Glutaredoxin family protein: antibody Fv mutants

The target is a glutaredoxin family protein from Gammaproteobacteria, and the binder is an antibody Fv with a heavy chain (HC) and a light chain (LC), each numbered sequentially from its first residue.

Target sequence: MLPESHDRSRICVYTRPGCHLCELLIDELLPLIRGRLDLEVLNIDTRPDWTEKYGMRIPVVEYAGQTLCQYHLDAAAIRSVLRNLPGSQARRNVYTSPRL

Starting design: VH: DVQLQESGPSLVKPSQTLSLTCSVTGDSVTKYRNSWIRKFPGNRLEYMGFVSPDGDTSYNPSLKSRISITRDTSKNQYYLDLNSVTTEDTATYYCANRGLKYWGQGTLVTVSA VL: DIVLTQSPATLSVTPGNSVSLSCRASQSVQNILHWYQQKSHESPRLLIKYANWLLSGIPSRFSGSGSGTDFTLSINSVETEDFGMYFCQQRLQTPTTFGGGTKLEIK

This is the structural model for those sequences.
Amino acid sequence: MLPESHDRSRICVYTRPGCHLCELLIDELLPLIRGRLDLEVLNIDTRPDWTEKYGMRIPVVEYAGQTLCQYHLDAAAIRSVLRNLPGSQARRNVYTSPRL
Amino acid sequence: DVQLQESGPSLVKPSQTLSLTCSVTGDSVTKYRNSWIRKFPGNRLEYMGFVSPDGDTSYNPSLKSRISITRDTSKNQYYLDLNSVTTEDTATYYCANRGLKYWGQGTLVTVSA
Amino acid sequence: DIVLTQSPATLSVTPGNSVSLSCRASQSVQNILHWYQQKSHESPRLLIKYANWLLSGIPSRFSGSGSGTDFTLSINSVETEDFGMYFCQQRLQTPTTFGGGTKLEIK
Repeated sequence: MLPESHDRSRICVYTRPGCHLCELLIDELLPLIRGRLDLEVLNIDTRPDWTEKYGMRIPVVEYAGQTLCQYHLDAAAIRSVLRNLPGSQARRNVYTSPRL
Repeated sequence: DVQLQESGPSLVKPSQTLSLTCSVTGDSVTKYRNSWIRKFPGNRLEYMGFVSPDGDTSYNPSLKSRISITRDTSKNQYYLDLNSVTTEDTATYYCANRGLKYWGQGTLVTVSA
Repeated sequence: DIVLTQSPATLSVTPGNSVSLSCRASQSVQNILHWYQQKSHESPRLLIKYANWLLSGIPSRFSGSGSGTDFTLSINSVETEDFGMYFCQQRLQTPTTFGGGTKLEIK
């Protein structure tokens, strides 16, 4: 059901049309994750199970099936996820130390 | 009921500074991102930049250091200054807020000698 | 900068027929793509956010689809009030950019 349970390359924001608080959160989130994680913005009104689960909580930010924050962006939580990213497999395999 | 209205000169000479005002009613300029967008002859839109609720700014790199967006919270206004204009800056200028949901009516600014 | 290419530049249609407007991005914008309408002598009007989220108050004959690089705005049974310019916008990458627009006009 939740598409992100096995997807570690994207962060999900559960929202609905007309949610002002959601728009503010998304505006703050995009600069933090740009180039690091893909963003998926999800409309909870398209699925009854999402409406039930998230309807009183939006905006909700989830990564790998875990809630990172709701209502307001928690930049520290986002930065913590970014620091612990496995990175691209190409980047993890590429030596990036500045010297030997 | 949110309303935005642009004001300023309709004609500016090359090398001068284009200065515009956006007057906001029904919203506070400290509550949302406040943006400037322009539409060139030929219907090309360009996002110029914004000032955020906390006062931080972000500008289109194509405008480099020519652009400044500021605000006056006591007047509930925000401003565009575009320095060293050329005829290529001739456009209709819009202010907009709330993720570009609300727009002013637009003001045509012609840059001509 | 992410370039958005809209096609066709002009689309002539008889009211009652359906149309599709294309927006293609030079690189993936995921689903962070919005559609605006601008009628003559009016300011732009936000129609659709995130590729397919129809805003409240926008007629249901409007719909959006696509993700990544290829996006479509569809209008079923065009009405006379629908004529004007249509723009796509990406907000994934700074600077945010607009497409060149499609003019929808009466045939």

All structures and binding outcomes on this page were computed; none was measured in an experiment.

The first mutant carried LC Q93->R, in CDR-L3, and it ranked worse than the starting design, which remained the baseline. Q93 had made only slight contact with target R34, in a loop. The model did not settle on a confident pose for the mutant, so the new contacts are unknown. A likely reason is charge: arginine put a second positive group near R34.

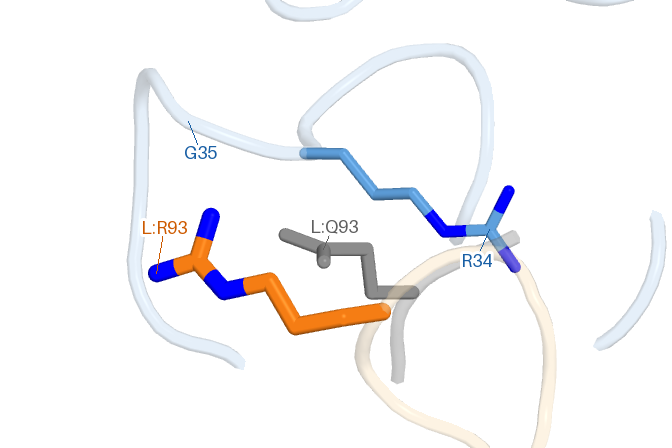
LC Q93->R, with the old side chain in gray, the new one in orange and target residues R34 and G35 in blue. In every panel, a dashed line is a polar contact in that particular model; the text goes by what most predictions agree on, which may be fewer bonds.

The next mutant was HC R33->K, in CDR-H1, and its predicted affinity fell, so the baseline stayed. R33 had packed against target D27, on a helix, and formed a salt bridge with it. Lysine keeps the positive charge, yet no reliable pose emerged. Charge alone was apparently not enough here, perhaps because lysine lacks arginine's larger, flat charged group.

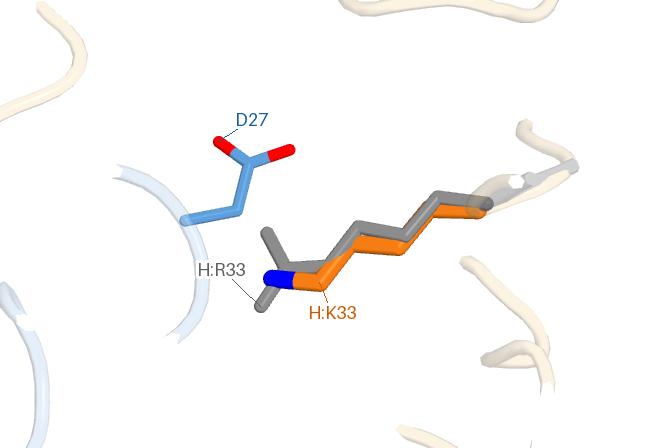
HC R33->K laid onto the earlier design's pose, with target residue D27.

HC K31->G / LC I32->V / LC Y50->D came next as one mutant, and it ranked far worse. The baseline was kept. HC K31 had only grazed target L24, LC I32 had packed on L39, and LC Y50 had hydrogen-bonded to E23 while packing on V41. The mutant's pose was not confident, and the three changes cannot be separated. Y50->D is a plausible contributor, since it swapped an aromatic ring for a negative charge near the negative E23.

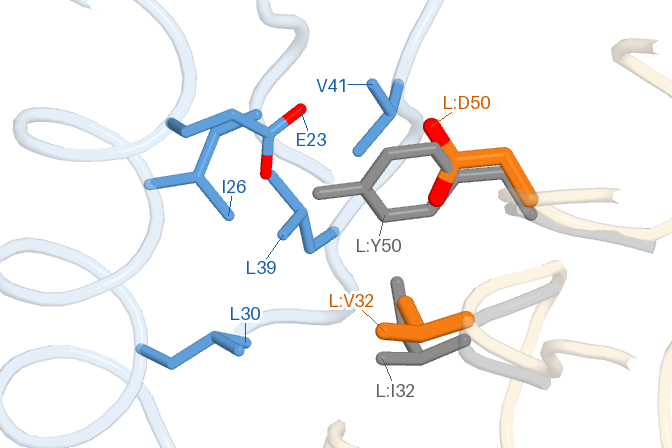
LC Y50->D and LC I32->V laid onto the earlier design's pose, with target residues E23, I26, L30, L39 and V41.

With LC L92->E, in CDR-L3, the mutant ranked worse and the baseline did not move. The backbone of L92 had hydrogen-bonded to target R34. A glutamate might have been expected to attract that arginine, but the model gave no trustworthy pose, and the contacts do not explain the drop.

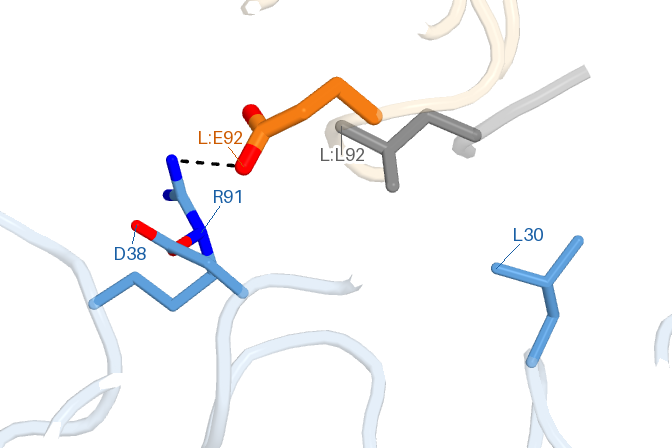
LC L92->E, with target residues L30, D38 and R91.

HC Y32->Q, in CDR-H1, ranked better and became the new baseline. Y32 had packed on target H20 and L24; Q32 kept only a light touch on H20. The mutant therefore gained predicted affinity while losing visible contact, which the contacts do not explain. At the least, the tyrosine's packing did not seem essential.

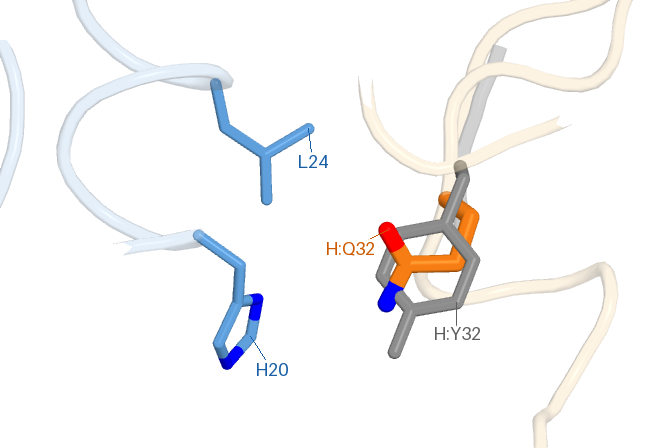
HC Y32->Q, with target residues H20 and L24.

LC W53->F, in CDR-L2, was then added to that baseline. Predicted affinity rose, and the change was carried forward. W53 had packed across target T15, R16, P17, V41, L42 and N43. F53 let go of T15 and R16 but held the other four, while LC Y50 gained packing on I26 and HC R98 on H20. The smaller ring probably suited this patch because it stayed aromatic and nonpolar while leaving room for neighbors to settle.

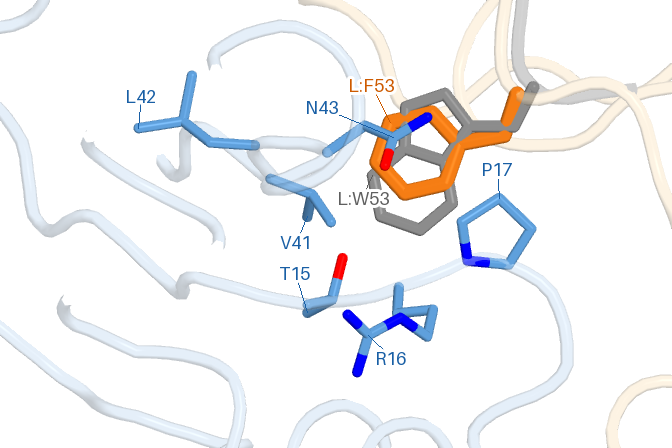
LC W53->F, with target residues T15, R16, P17, V41, L42 and N43.

LC Q30->D, in CDR-L1, ranked worse, leaving the baseline unchanged. Q30 had hydrogen-bonded to target D38, packed on it, and hydrogen-bonded to the backbone of L39, on the strand. D30 kept the L39 backbone bond and packed on both residues, but its negative charge now sat close to that of D38. Repulsion between the two is the likely cost.

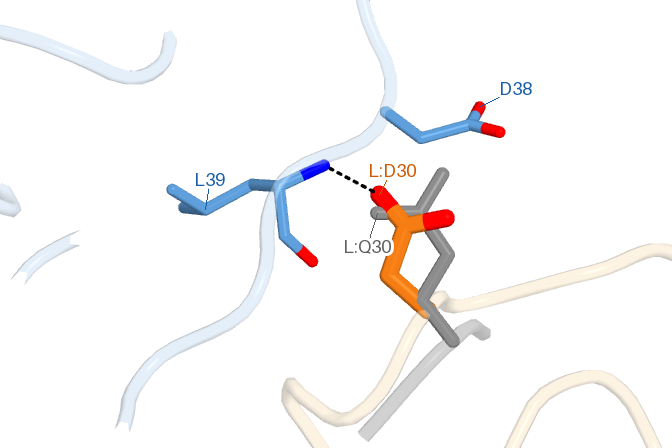
LC Q30->D, with target residues D38 and L39.

The mutant HC R98->M / LC N31->K / LC L92->R ranked far worse, and the baseline held. M98 still packed on target H20, as R98 had. K31 lost the hydrogen bond that N31 made to the backbone of V41, and R92 kept its backbone bond to R34 but brought a like charge near it. The whole pose also shifted. The lost bond and the added positive charge may both have hurt, though the mutant cannot say how much each mattered.

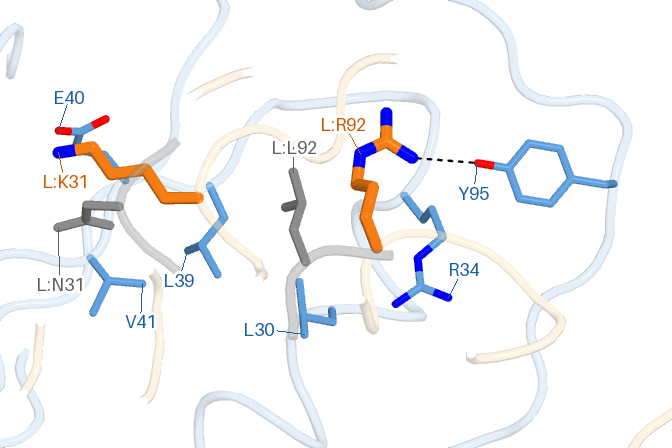
LC L92->R and LC N31->K, with target residues L30, R34, L39, E40, V41 and Y95.

LC Q30->D / LC L92->V / LC Q93->E ranked better as a set, and all three changes entered the baseline. D30 again sat near target D38, packing on D38 and L39 and bonding to the L39 backbone. V92 packed on R34 in place of L92's backbone bond, and E93 packed on R34 and formed a salt bridge with it. The pose shifted, with LC S28 gaining a backbone hydrogen bond to R34 and LC N31 packing on E40. Since Q30->D alone had ranked worse on this same baseline, the gain must depend on the other changes or on the combination. The new opposite-charge pair with R34 is a reasonable candidate.

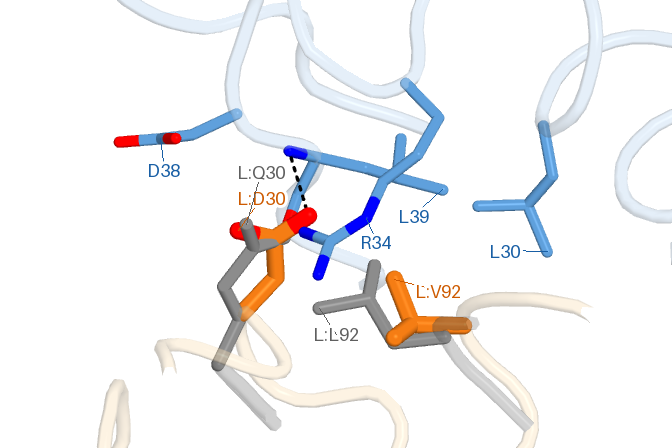
LC Q30->D and LC L92->V, with target residues L30, R34, D38 and L39.

HC R98->V, in CDR-H3, ranked level with the baseline, which was retained. In the shifted pose R98 had no steady contact with the target, whereas V98 packed on H20. That extra nonpolar contact brought no predicted benefit, so this spot seems to carry little weight.

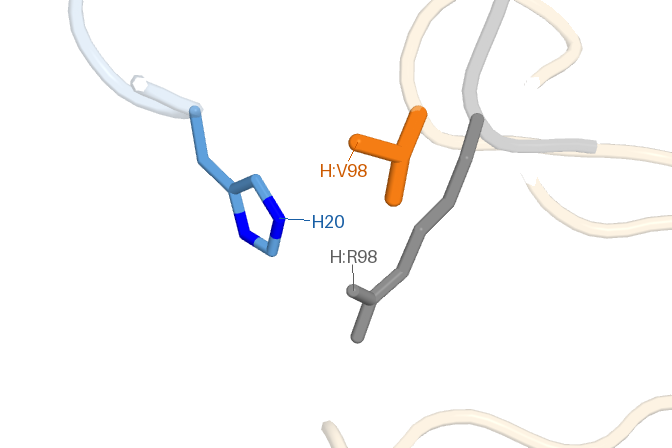
HC R98->V, with target residue H20.

For HC V29->I / HC S58->Y / LC I32->L, predicted affinity fell and the baseline stayed. Neither heavy-chain position touched the target steadily before or after. L32 packed on target L30 and L39 just as I32 had. The one recorded loss was elsewhere: HC R33 no longer packed on D27. That may have contributed, but the responsible change cannot be identified.

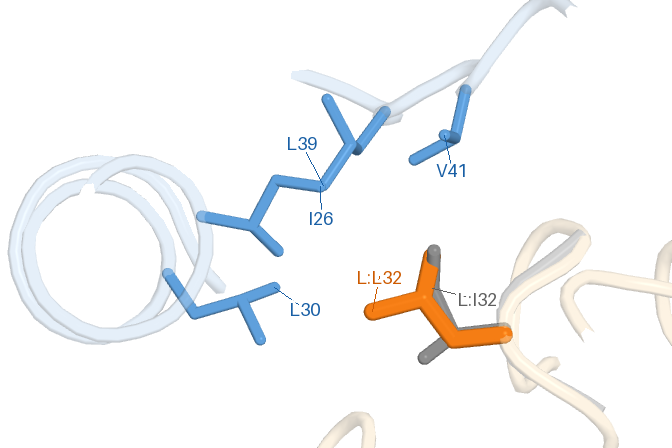
LC I32->L, with target residues I26, L30, L39 and V41.

HC N34->W / HC K101->P / LC I32->L left the ranking essentially unchanged, and the baseline was not replaced. W34 and P101 made no steady target contact, like the residues they replaced, and L32 again packed on L30 and L39. Elsewhere, HC R98 gained a salt bridge with D27 and HC Q32 packed on H20, while LC E93 stopped packing on R34. These gains and losses may have roughly cancelled.

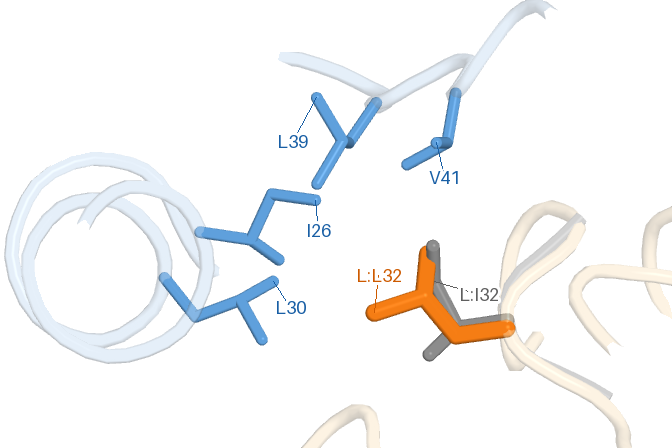
LC I32->L, shown here from the mutant with HC N34->W and HC K101->P, with target residues I26, L30, L39 and V41.

LC Y50->L, in CDR-L2, ranked far worse, so the baseline kept its tyrosine. Y50 had hydrogen-bonded to target E23 and packed on E23, I26 and V41. Leucine is nonpolar and its side chain cannot form that hydrogen bond, which probably explains much of the loss. No confident pose was found to show what else changed.

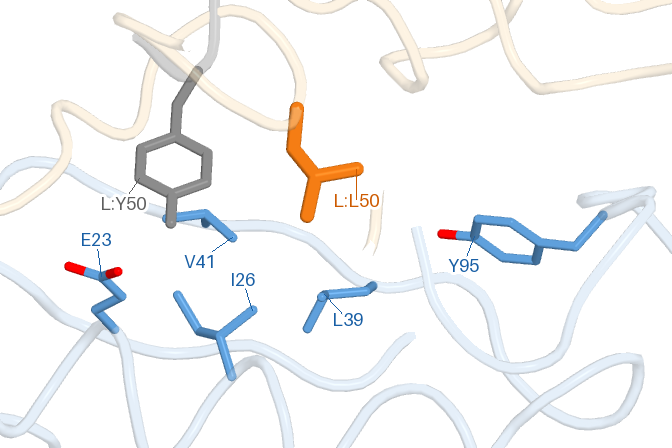
LC Y50->L, with target residues E23, I26, L39, V41 and Y95.

LC T94->L, in CDR-L3, made no real difference to predicted affinity, and the baseline carried on as before. Neither T94 nor L94 had a steady contact with the target, which fits the flat result.

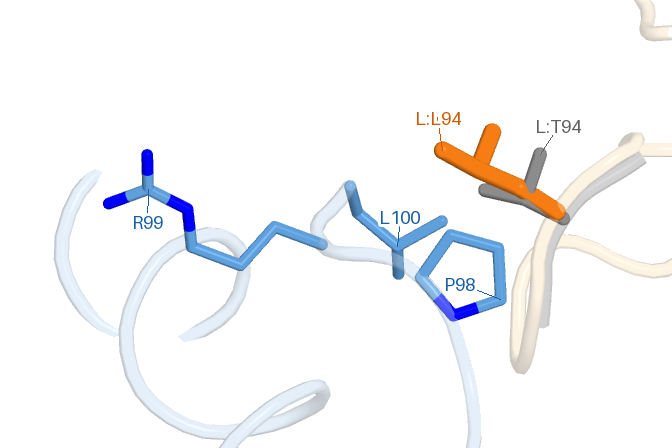
LC T94->L, with target residues P98, R99 and L100.

HC R33->I ranked far worse and was not adopted. R33 had packed on target D27 and paired with its charge; I33 barely reached it. The pose shifted, and LC E93 lost its packing on R34. Isoleucine cannot form a salt bridge, so losing the charge pair with D27 is the likely main cost.

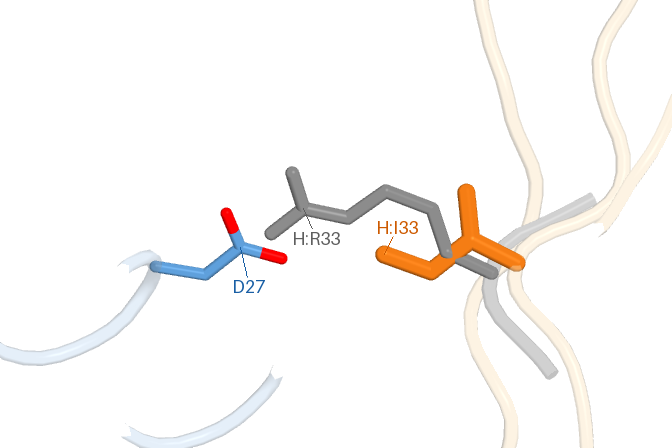
HC R33->I, with target residue D27.

The best design overall was therefore the start plus HC Y32->Q, LC W53->F and LC Q30->D / L92->V / Q93->E. It ranked far better than the start, with a confident predicted interface.

Final design: VH: DVQLQESGPSLVKPSQTLSLTCSVTGDSVTKQRNSWIRKFPGNRLEYMGFVSPDGDTSYNPSLKSRISITRDTSKNQYYLDLNSVTTEDTATYYCANRGLKYWGQGTLVTVSA VL: DIVLTQSPATLSVTPGNSVSLSCRASQSVDNILHWYQQKSHESPRLLIKYANFLLSGIPSRFSGSGSGTDFTLSINSVETEDFGMYFCQQRVETPTTFGGGTKLEIK

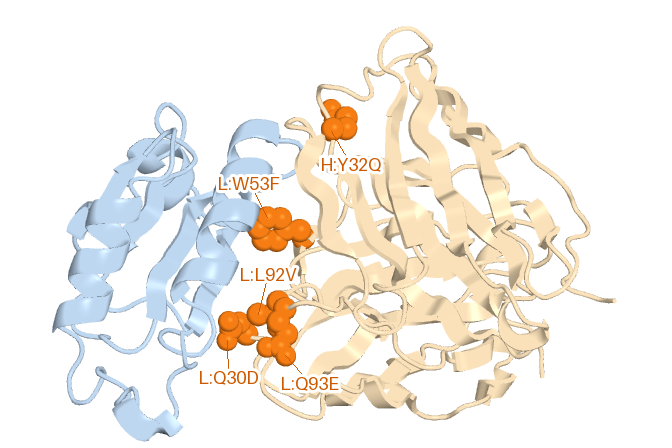
The whole final complex, with the target in pale blue, the binder in pale orange and the side chains that differ from the start as orange spheres.

The predictions favor a binder that matches this target's charges around a nonpolar patch. At HC 33 they favor arginine facing D27; lysine ranked worse and isoleucine far worse. At LC 50 they favor tyrosine, which combines a hydrogen bond to E23 with packing on I26 and V41; leucine lost heavily, as did the triple mutant containing aspartate. LC 53 wants an aromatic side chain against P17, V41, L42 and N43, with phenylalanine ahead of tryptophan. Near R34, positive charge at LC 93 is best avoided. Glutamate there looks promising, but it was tested only alongside V92 and D30. Glutamate at LC 92 ranked worse by itself. Aspartate at LC 30 is risky beside D38 and ranked well only within that set. LC I32 packs on L30 and L39, and leucine made the same contacts, though it was never tested alone. LC N31 holds the V41 backbone and is probably worth keeping. LC K49 and R91 form salt bridges with E23 and D27 but were never varied, so their importance is untested. HC 98 and LC 94 appear tolerant of the single changes tried, and HC 32 does not need its tyrosine.